# Designing an antibody Fv against toxin HicA

The target is toxin HicA from Coriobacteriia, possibly a single domain of it: MVKRREVIDCLRRAGLHPTGGTNHEHWTDGTHFTQVPRHREISNQLFARIKRQAGITDETRDDEHVLHG

The starting Fv, numbered sequentially along each chain, is: VH: EVQLVESGGGLVQPGGSLRLSCAASGFSLNTFGVHWVRQAPGKGLEWVASIYVRFGITSYADSVKGRFTISADTSKNTAYLQMNSLRAEDTAVYYCARRPGGGIGLRAFFGYWGQGTLVTVSS VL: DIQMTQSPSSLSASVGDRVTITCRASQSSDYGLAWYQQKPGKAPKLLIYSDSKLYSGVPSRFSGSRSGTDFTLTISSLQPEDFATYYCQQKDPDSPSVTFGQGTKVEIK

The predicted pose of the binder on its target:
């Protein structure tokens, strides 16, 4: 389990911002989209899915080539 | 290669209207958002508006809300800035810009810019 | 609202000089800070992102650093092509909005 605050910090550092949503908060950077539950704690499996949807990997780099094209 | 080309600038009277175009190539507006940033003569840069076509999201600076409308035609891969009720303080070079496509940290910044189009609002 | 104050507003320097430009933010940001270079009649070019990382194709004489809310762009040995205006920039954490500093003009001495 991870704290929701840690998930949000991860998304902000990746350049995503909130865009609304009622039960789940919607996050985007204009290319990627993910949803974050409003629970205090989020499962590690769900956090991994959120990162994948946000275009964040374990090897996330500032390398433009990952998304170029 | 990624390119952005602005057009449609010109001289317009206060209270008038003008539509700017940002023609995109080398990428799809369905994949990357487009942002308008302006620069008044001898002044700094000011963010104006953004459109994320993929998600149907538009955002505007407070200084232009209710007067400017950002839109896109994906079949032409072109974004537009419709400017109504123009004022002298809207006089600026208008750039369209896109974020780099890369990893964390790059997504908050503008890596690609057009050459700009000049809008002059004067009697 | 994040306010960005650049200093100095202008400076005169010679080729080969070490140049330092400072940007002070009114509050911290988790997004990092970018630096742009702009020459007259041209669009800005991204130089530095995430406080200190060089964008693709940017010469290594450019570097960035951060101490709290103070951010620094350094040009270790000024070249003729570096005479330009430099802007810092941060993104709003909750929207697509960005804020730029007022700019620092680097002129030939």
């Amino acid at each position: 389990m991870v704290k929701r605050r840690e998930v949000i910090d991860c998304l902000r550092r990746a350049g995503l911002h909130p865009t609304g949503g009622t039960n789940h908060e919607h996050w985007t950077d204009g290319t990627h989209f993910t949803q974050v539950p409003r629970h205090r704690e989020i499962s590690n499996q769900l956090f991994a899915r959120i990162k994948r949807q946000a275009g964040i990997t374990d090897e996330t780099r500032d390398d433009e080539h990952v998304l170029h094209g | 290669e990624v390119q952005l080309v602005e057009s449609g600038g010109g001289l317009v009277q206060p209270g008038g209207s003008l539509r700017l175009s940002c023609a995109a190539s080398g990428f799809s507006l369905n994949t990357f958002g487009v942002h308008w940033v302006r620069q008044a003569p001898g002044k700094g840069l000011e963010w104006v508006a953004s459109i994320y076509v993929r998600f149907g999201i538009t955002s505007y600076a407070d200084s232009v809300k209710g007067r400017f409308t950002i839109s896109a035609d994906t079949s032409k891969n072109t974004a537009y800035l419709q400017m109504n009720s123009l004022r002298a303080e809207d006089t600026a070079v208008y750039y369209c810009a896109r974020r780099p496509g890369g990893g964390i940290g790059l997504r908050a910044f503008f890596g690609y810019w057009g050459q700009g189009t000049l809008v002059t609002v004067s009697s | 609202d994040i306010q960005m104050t650049q200093s100095p507003s202008s400076l005169s320097a010679s080729v080969g000089d070490r140049v330092t430009i400072t940007c002070r933010a009114s509050q911290s940001s988790d997004y990092g800070l970018a630096w742009y270079q702009q020459k007259p009649g041209k669009a800005p070019k991204l130089l530095i992102y995430s406080d200190s990382k060089l964008y693709s194709g940017v010469p290594s004489r450019f570097s960035g650093s951060r101490s709290g809310t103070d951010f620094t762009l350094t040009i270790s040995s000024l070249q003729p092509e570096d005479f330009a205006t430099y802007y810092c920039q941060q993104k709003d954490p909750d929207s697509p909005s960005v804020t730029f500093g007022q700019g620092t003009k680097v002129e030939i001495k």

All structures and outcomes here are computed predictions, not experimental measurements.

## Round 1: heavy Val107 and light Leu94

With valine in place of heavy Arg107 and leucine in place of light Asp94, computed binding goes down sharply. The original residues form salt bridges with target Asp29 and Arg12, respectively, and the arginine also hydrogen-bonds to the target backbone at Ala54 and Gly55. Hydrocarbon side chains can do neither, and no reliable pose emerges.

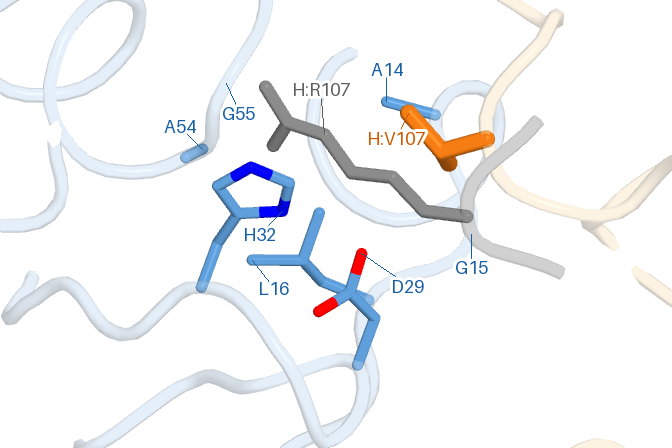
Valine in place of heavy Arg107 near target Asp29, Ala54 and Gly55, with the old side chain gray, the new orange and the target blue. The close-ups each come from a single predicted structure, whose polar contacts are dashed; a bond that most other predictions lack is treated as absent in the text.

## Round 2: heavy Tyr55 and Ser102

Tyrosine in place of heavy Phe55, with serine in place of heavy Gly102, is predicted to weaken binding greatly. Phe55 rests against target residues Gly30 to Phe33, while Gly102 only grazes the target. The added hydroxyls may fit poorly, but the pose is too uncertain to tell.

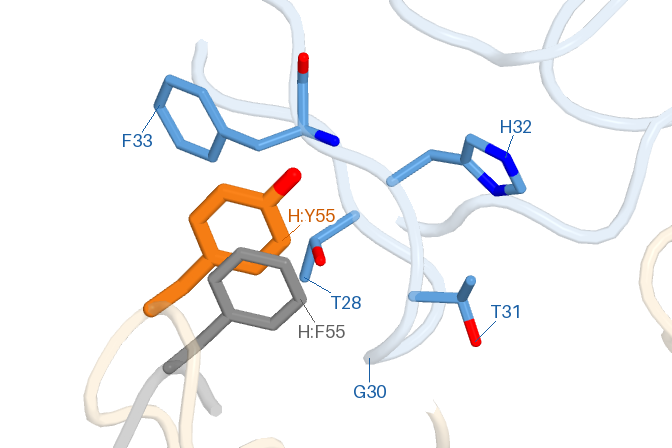
Tyrosine in place of heavy Phe55, beside target Gly30 to Phe33.

## Round 3: heavy Trp52 and light Lys49

Tryptophan in place of heavy Tyr52 and lysine in place of light Tyr49 give a design expected to be a much weaker binder. Tyr52 hydrogen-bonds to target His17 and lies against Thr28, Asp29 and Gly30; framework Tyr49 makes no lasting contact. The larger ring may crowd this patch, though the variant cannot be placed with confidence.

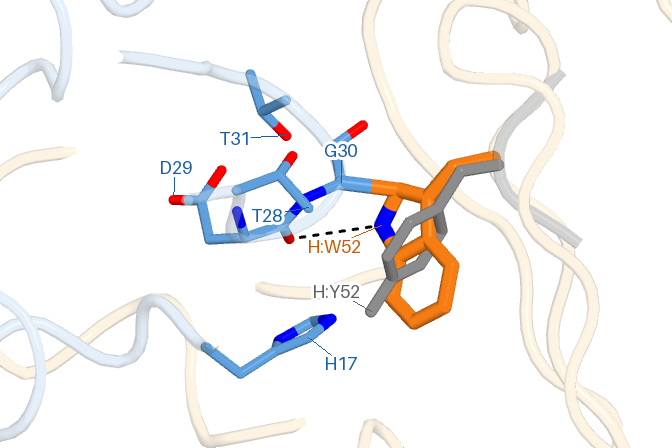
Tryptophan in place of heavy Tyr52, near target His17 and Thr28 to Thr31.

## Round 4: heavy Arg103 and light Tyr96

Computed binding goes down steeply with arginine in place of heavy Gly103 and tyrosine in place of light Pro96. The glycine has no consistent contact, whereas the proline sits against target His17. Losing proline's rigidity could disturb the light-chain loop, but no dependable pose is available to check.

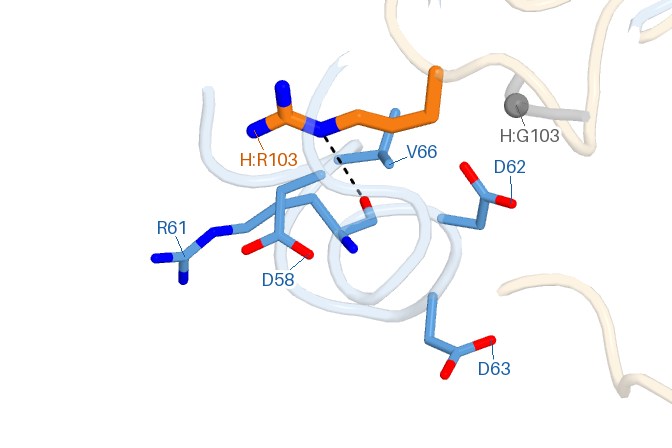
Arginine in place of heavy Gly103, near target Asp58 and Arg61 to Asp63.

## Round 5: heavy Thr52

Threonine in place of heavy Tyr52 is predicted to diminish binding. The pose is unresolved, but threonine is probably too short to span target His17 and Thr28 to Gly30.

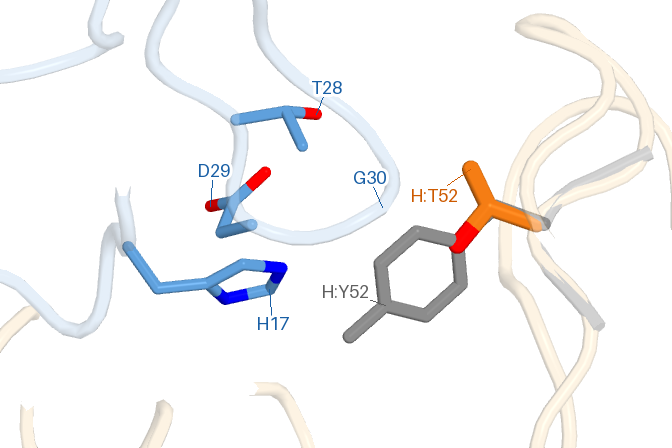
Threonine in place of heavy Tyr52, near target His17 and Thr28 to Gly30.

## Round 6: heavy Ser57

With serine in place of heavy Ile57, the Fv is predicted to bind far worse. Isoleucine packs against Thr19 in a target strand, and small, polar serine presumably cannot cover it. No trustworthy pose remains.

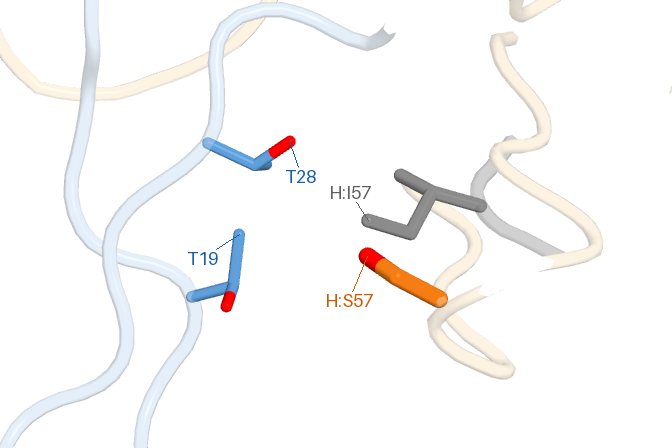
Serine in place of heavy Ile57, near target Thr19 and Thr28.

## Round 7: heavy Gly112 and light Phe49

Glycine in place of heavy Tyr112, alongside phenylalanine in place of light Tyr49, is predicted to weaken binding. A glancing contact with target Glu64 disappears, another with Asp62 appears, and heavy Arg99 loses its hydrogen bond to target Thr31. These small changes offer no clear explanation.

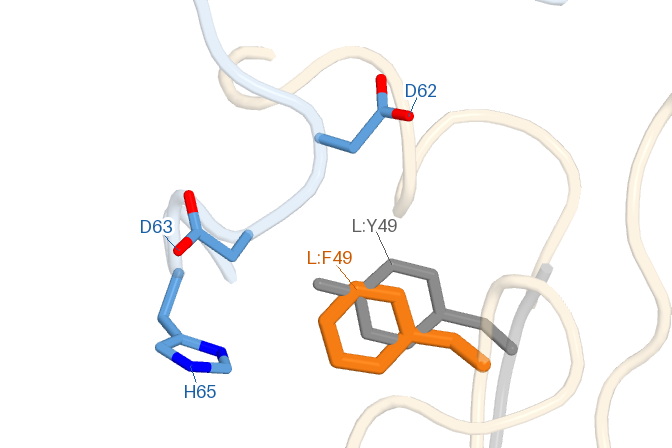
Phenylalanine in place of light Tyr49, near target Asp62, Asp63 and His65.

## Round 8: heavy Arg112

Arginine in place of heavy Tyr112 leaves computed binding essentially unchanged, and the parent sequence stays. Like tyrosine, it merely brushes target Glu64, forming no salt bridge despite the opposite charges.

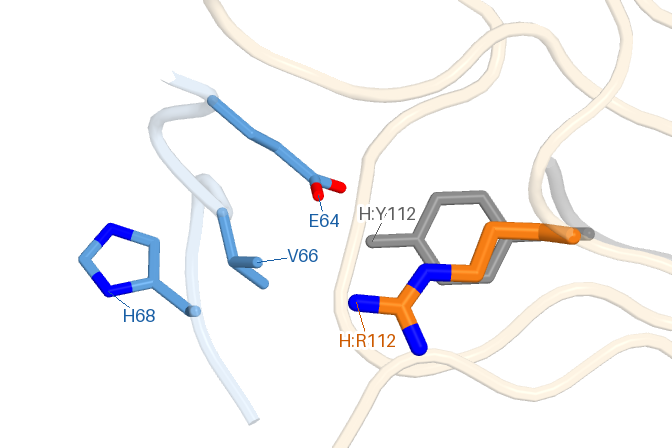
Arginine in place of heavy Tyr112, near target Glu64, Val66 and His68.

## Round 9: heavy Phe52

Phenylalanine in place of heavy Tyr52 is expected to make a weaker binder. The pose is uncertain, but only the hydroxyl that bonds to target His17 has been removed. All three substitutions here suggest that both tyrosine's shape and its polar tip matter.

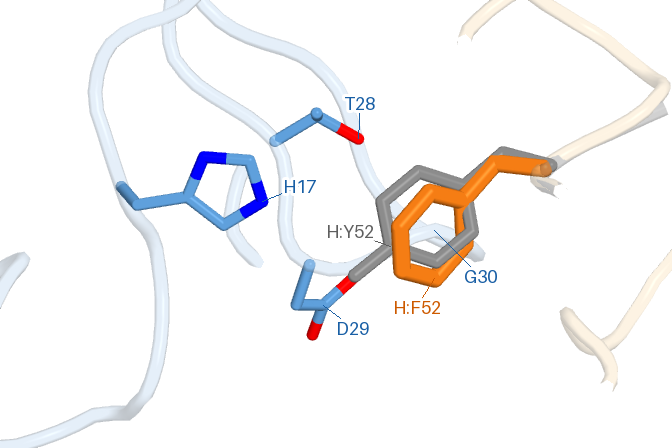
Phenylalanine in place of heavy Tyr52, laid onto the earlier pose near target His17 and Thr28 to Gly30.

## Round 10: heavy Leu99

With leucine in place of heavy Arg99, computed binding holds steady, and the mutation is not kept. Hydrogen bonds to target Thr31 and the Asp29 backbone give way to a faint touch on Asp29, so they appear dispensable.

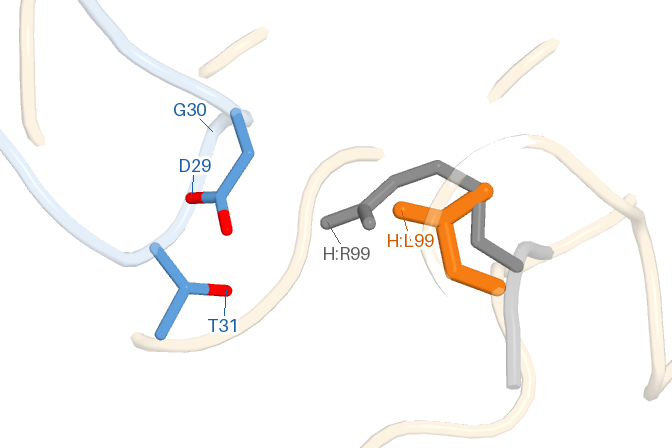
Leucine in place of heavy Arg99, near target Asp29 to Thr31.

## Round 11: heavy Asn106 and Leu112

Asparagine in place of heavy Leu106 and leucine in place of heavy Tyr112 make little difference to predicted binding. The pose shifts: Asn106 hydrogen-bonds to the target's Arg13 backbone and light Asp30 pairs with target Arg12, but heavy Ile104 leaves target Ala14 and Thr60. Gains and losses may cancel, and the starting design remains the parent sequence.

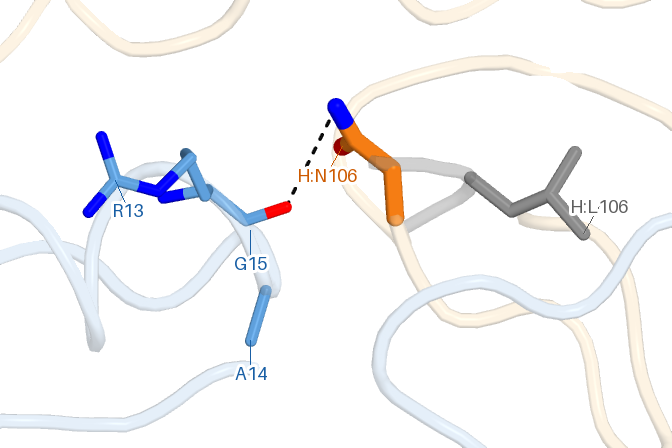
Asparagine in place of heavy Leu106 near target Arg13 to Gly15, with the old binder laid onto the new pose.

## Round 12: heavy Tyr101 and His103

Tyrosine in place of heavy Gly101, together with histidine in place of heavy Gly103, is predicted to boost binding. Where the glycines offered almost no contact, Tyr101 packs against target His32 and Leu67, and His103 skims Asp62. Light Tyr31 also gains hydrogen bonds to target Asp9 and Arg12. The added aromatic surface plausibly helps, though neither mutation is tested alone. Both enter the parent sequence.

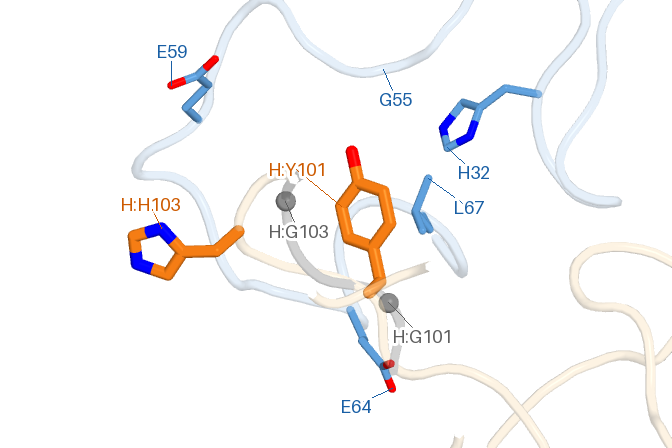
Tyrosine and histidine in place of heavy Gly101 and Gly103 near target His32, Glu59 and Leu67, with the old binder laid onto the new pose.

## Round 13: heavy Ser108

Computed binding goes up with serine in place of heavy Ala108, and the mutation is carried forward. Alanine grazes target Gly15; serine also brushes Arg12 and Arg13. Heavy Tyr101 gains a hydrogen bond to target His32, so the benefit may be indirect.

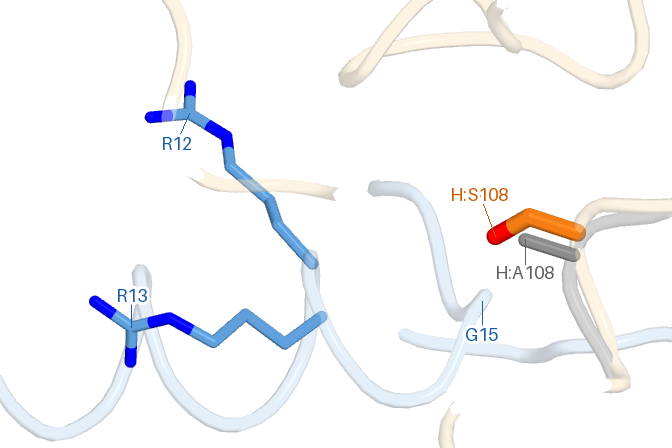
Serine in place of heavy Ala108, near target Arg12, Arg13 and Gly15.

## Round 14: heavy Tyr98 and light Ser94

Given tyrosine in place of heavy Arg98 and serine in place of light Asp94, the design is predicted to bind much worse. Their respective salt bridges to target Glu64 and Arg12 vanish, the pose moves, and heavy Tyr101 leaves target His32. As in round 1, losing two charge pairs is a likely cause, with each one's share unknown.

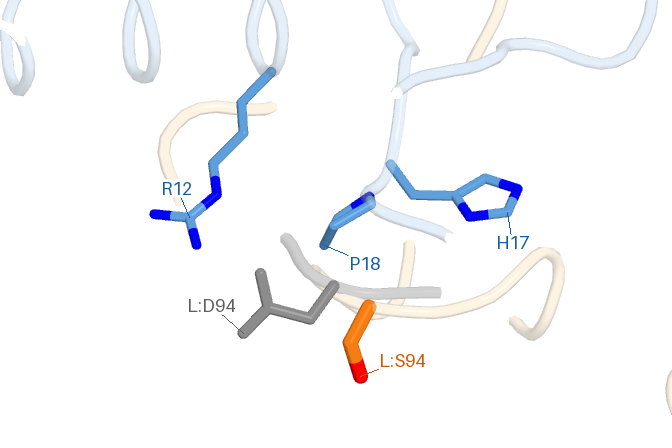
Serine in place of light Asp94, near target Arg12, His17 and Pro18.

## Round 15: heavy Thr102 and Pro104

Threonine in place of heavy Gly102, with proline in place of heavy Ile104, is predicted to strengthen binding. Threonine preserves glycine's backbone hydrogen bond with target Arg61, packs against that residue and adds a backbone bond to Asp63. Proline retains the contacts with target Ala14 and Ile56 and may stiffen the loop. Heavy Phe32 also settles against target Asp63 and Val66. The pair joins the parent sequence.

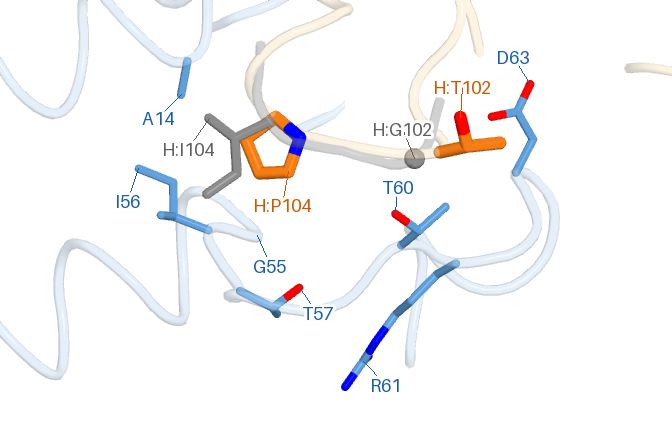
Threonine and proline in place of heavy Gly102 and Ile104, near target Ala14, Ile56, Arg61 and Asp63.

## Round 16: heavy Tyr102 and Met104

Tyrosine in place of heavy Thr102 and methionine in place of heavy Pro104 are predicted to diminish binding severely. Tyr102 contacts target Leu67, giving up the bonds to Arg61 and Asp63, and heavy Phe32 loses target Asp63 and Val66. Methionine keeps proline's contacts and adds target Glu59. The bulkier pair probably disrupts the fit against the target's Arg61 to Asp63 stretch.

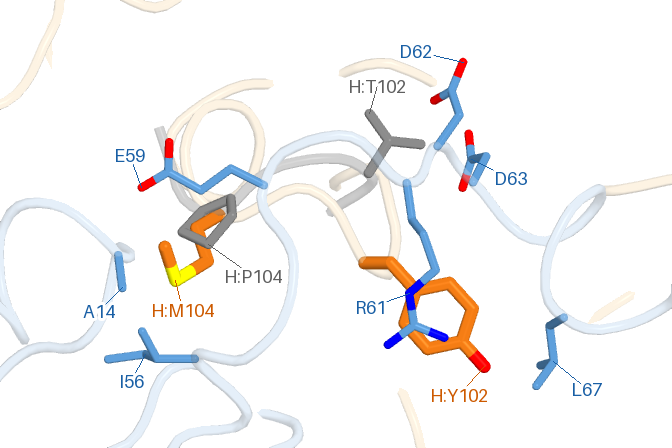
Tyrosine and methionine in place of heavy Thr102 and Pro104, near target Ala14, Ile56, Arg61 and Leu67.

## Round 17: heavy Gly101

With glycine in place of heavy Tyr101, computed binding goes down markedly. In the parent sequence, this tyrosine packs against target Asp29, Thr31, His32 and Val66, hydrogen-bonding to the Asp29 backbone and, through its own backbone, to Asp63. Glycine holds none of these contacts, and the pose shifts. This single mutation points to Tyr101 as an anchor.

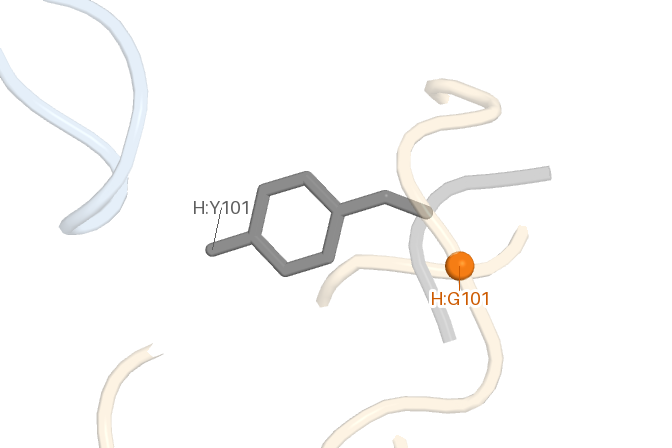
Glycine in place of heavy Tyr101, with the old binder laid onto the new pose and no target residue close enough to draw.

## What the predictions favor against HicA

The best design comes from round 15 and is expected to be a far stronger binder than the start, with a confidently modelled interface. It carries heavy Tyr101, Thr102, His103, Pro104 and Ser108: VH: EVQLVESGGGLVQPGGSLRLSCAASGFSLNTFGVHWVRQAPGKGLEWVASIYVRFGITSYADSVKGRFTISADTSKNTAYLQMNSLRAEDTAVYYCARRPYTHPGLRSFFGYWGQGTLVTVSS VL: DIQMTQSPSSLSASVGDRVTITCRASQSSDYGLAWYQQKPGKAPKLLIYSDSKLYSGVPSRFSGSRSGTDFTLTISSLQPEDFATYYCQQKDPDSPSVTFGQGTKVEIK

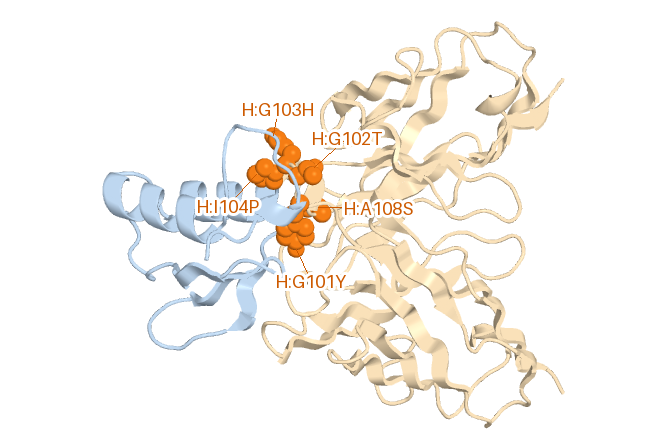
The final complex, with the target pale blue, the binder pale orange and side chains that differ from the start as orange spheres.

The predictions favor aromatic packing along target Thr28 to Phe33, supplied by heavy Tyr52, Phe55 and Tyr101, with hydrophobic heavy Ile57 covering target Thr19. Tyrosine remains the choice at heavy position 52, although its His17 hydrogen bond is absent from the final model. Compact heavy Thr102 and Pro104 together suit target Arg61, Asp63, Ala14 and Ile56, and a small polar residue suits heavy position 108.

They also favor keeping complementary charges, although these were only tested in pairs: heavy Arg107 against target Asp29, heavy Arg98 against target Asp63 (earlier Glu64), and light Asp94 against target Arg12. Heavy positions 99 and 112 appear more tolerant in the starting design. The changes to avoid are neutralizing those salt bridges, shrinking heavy residues 52, 57 or 101, and placing bulky side chains at both heavy 102 and 104.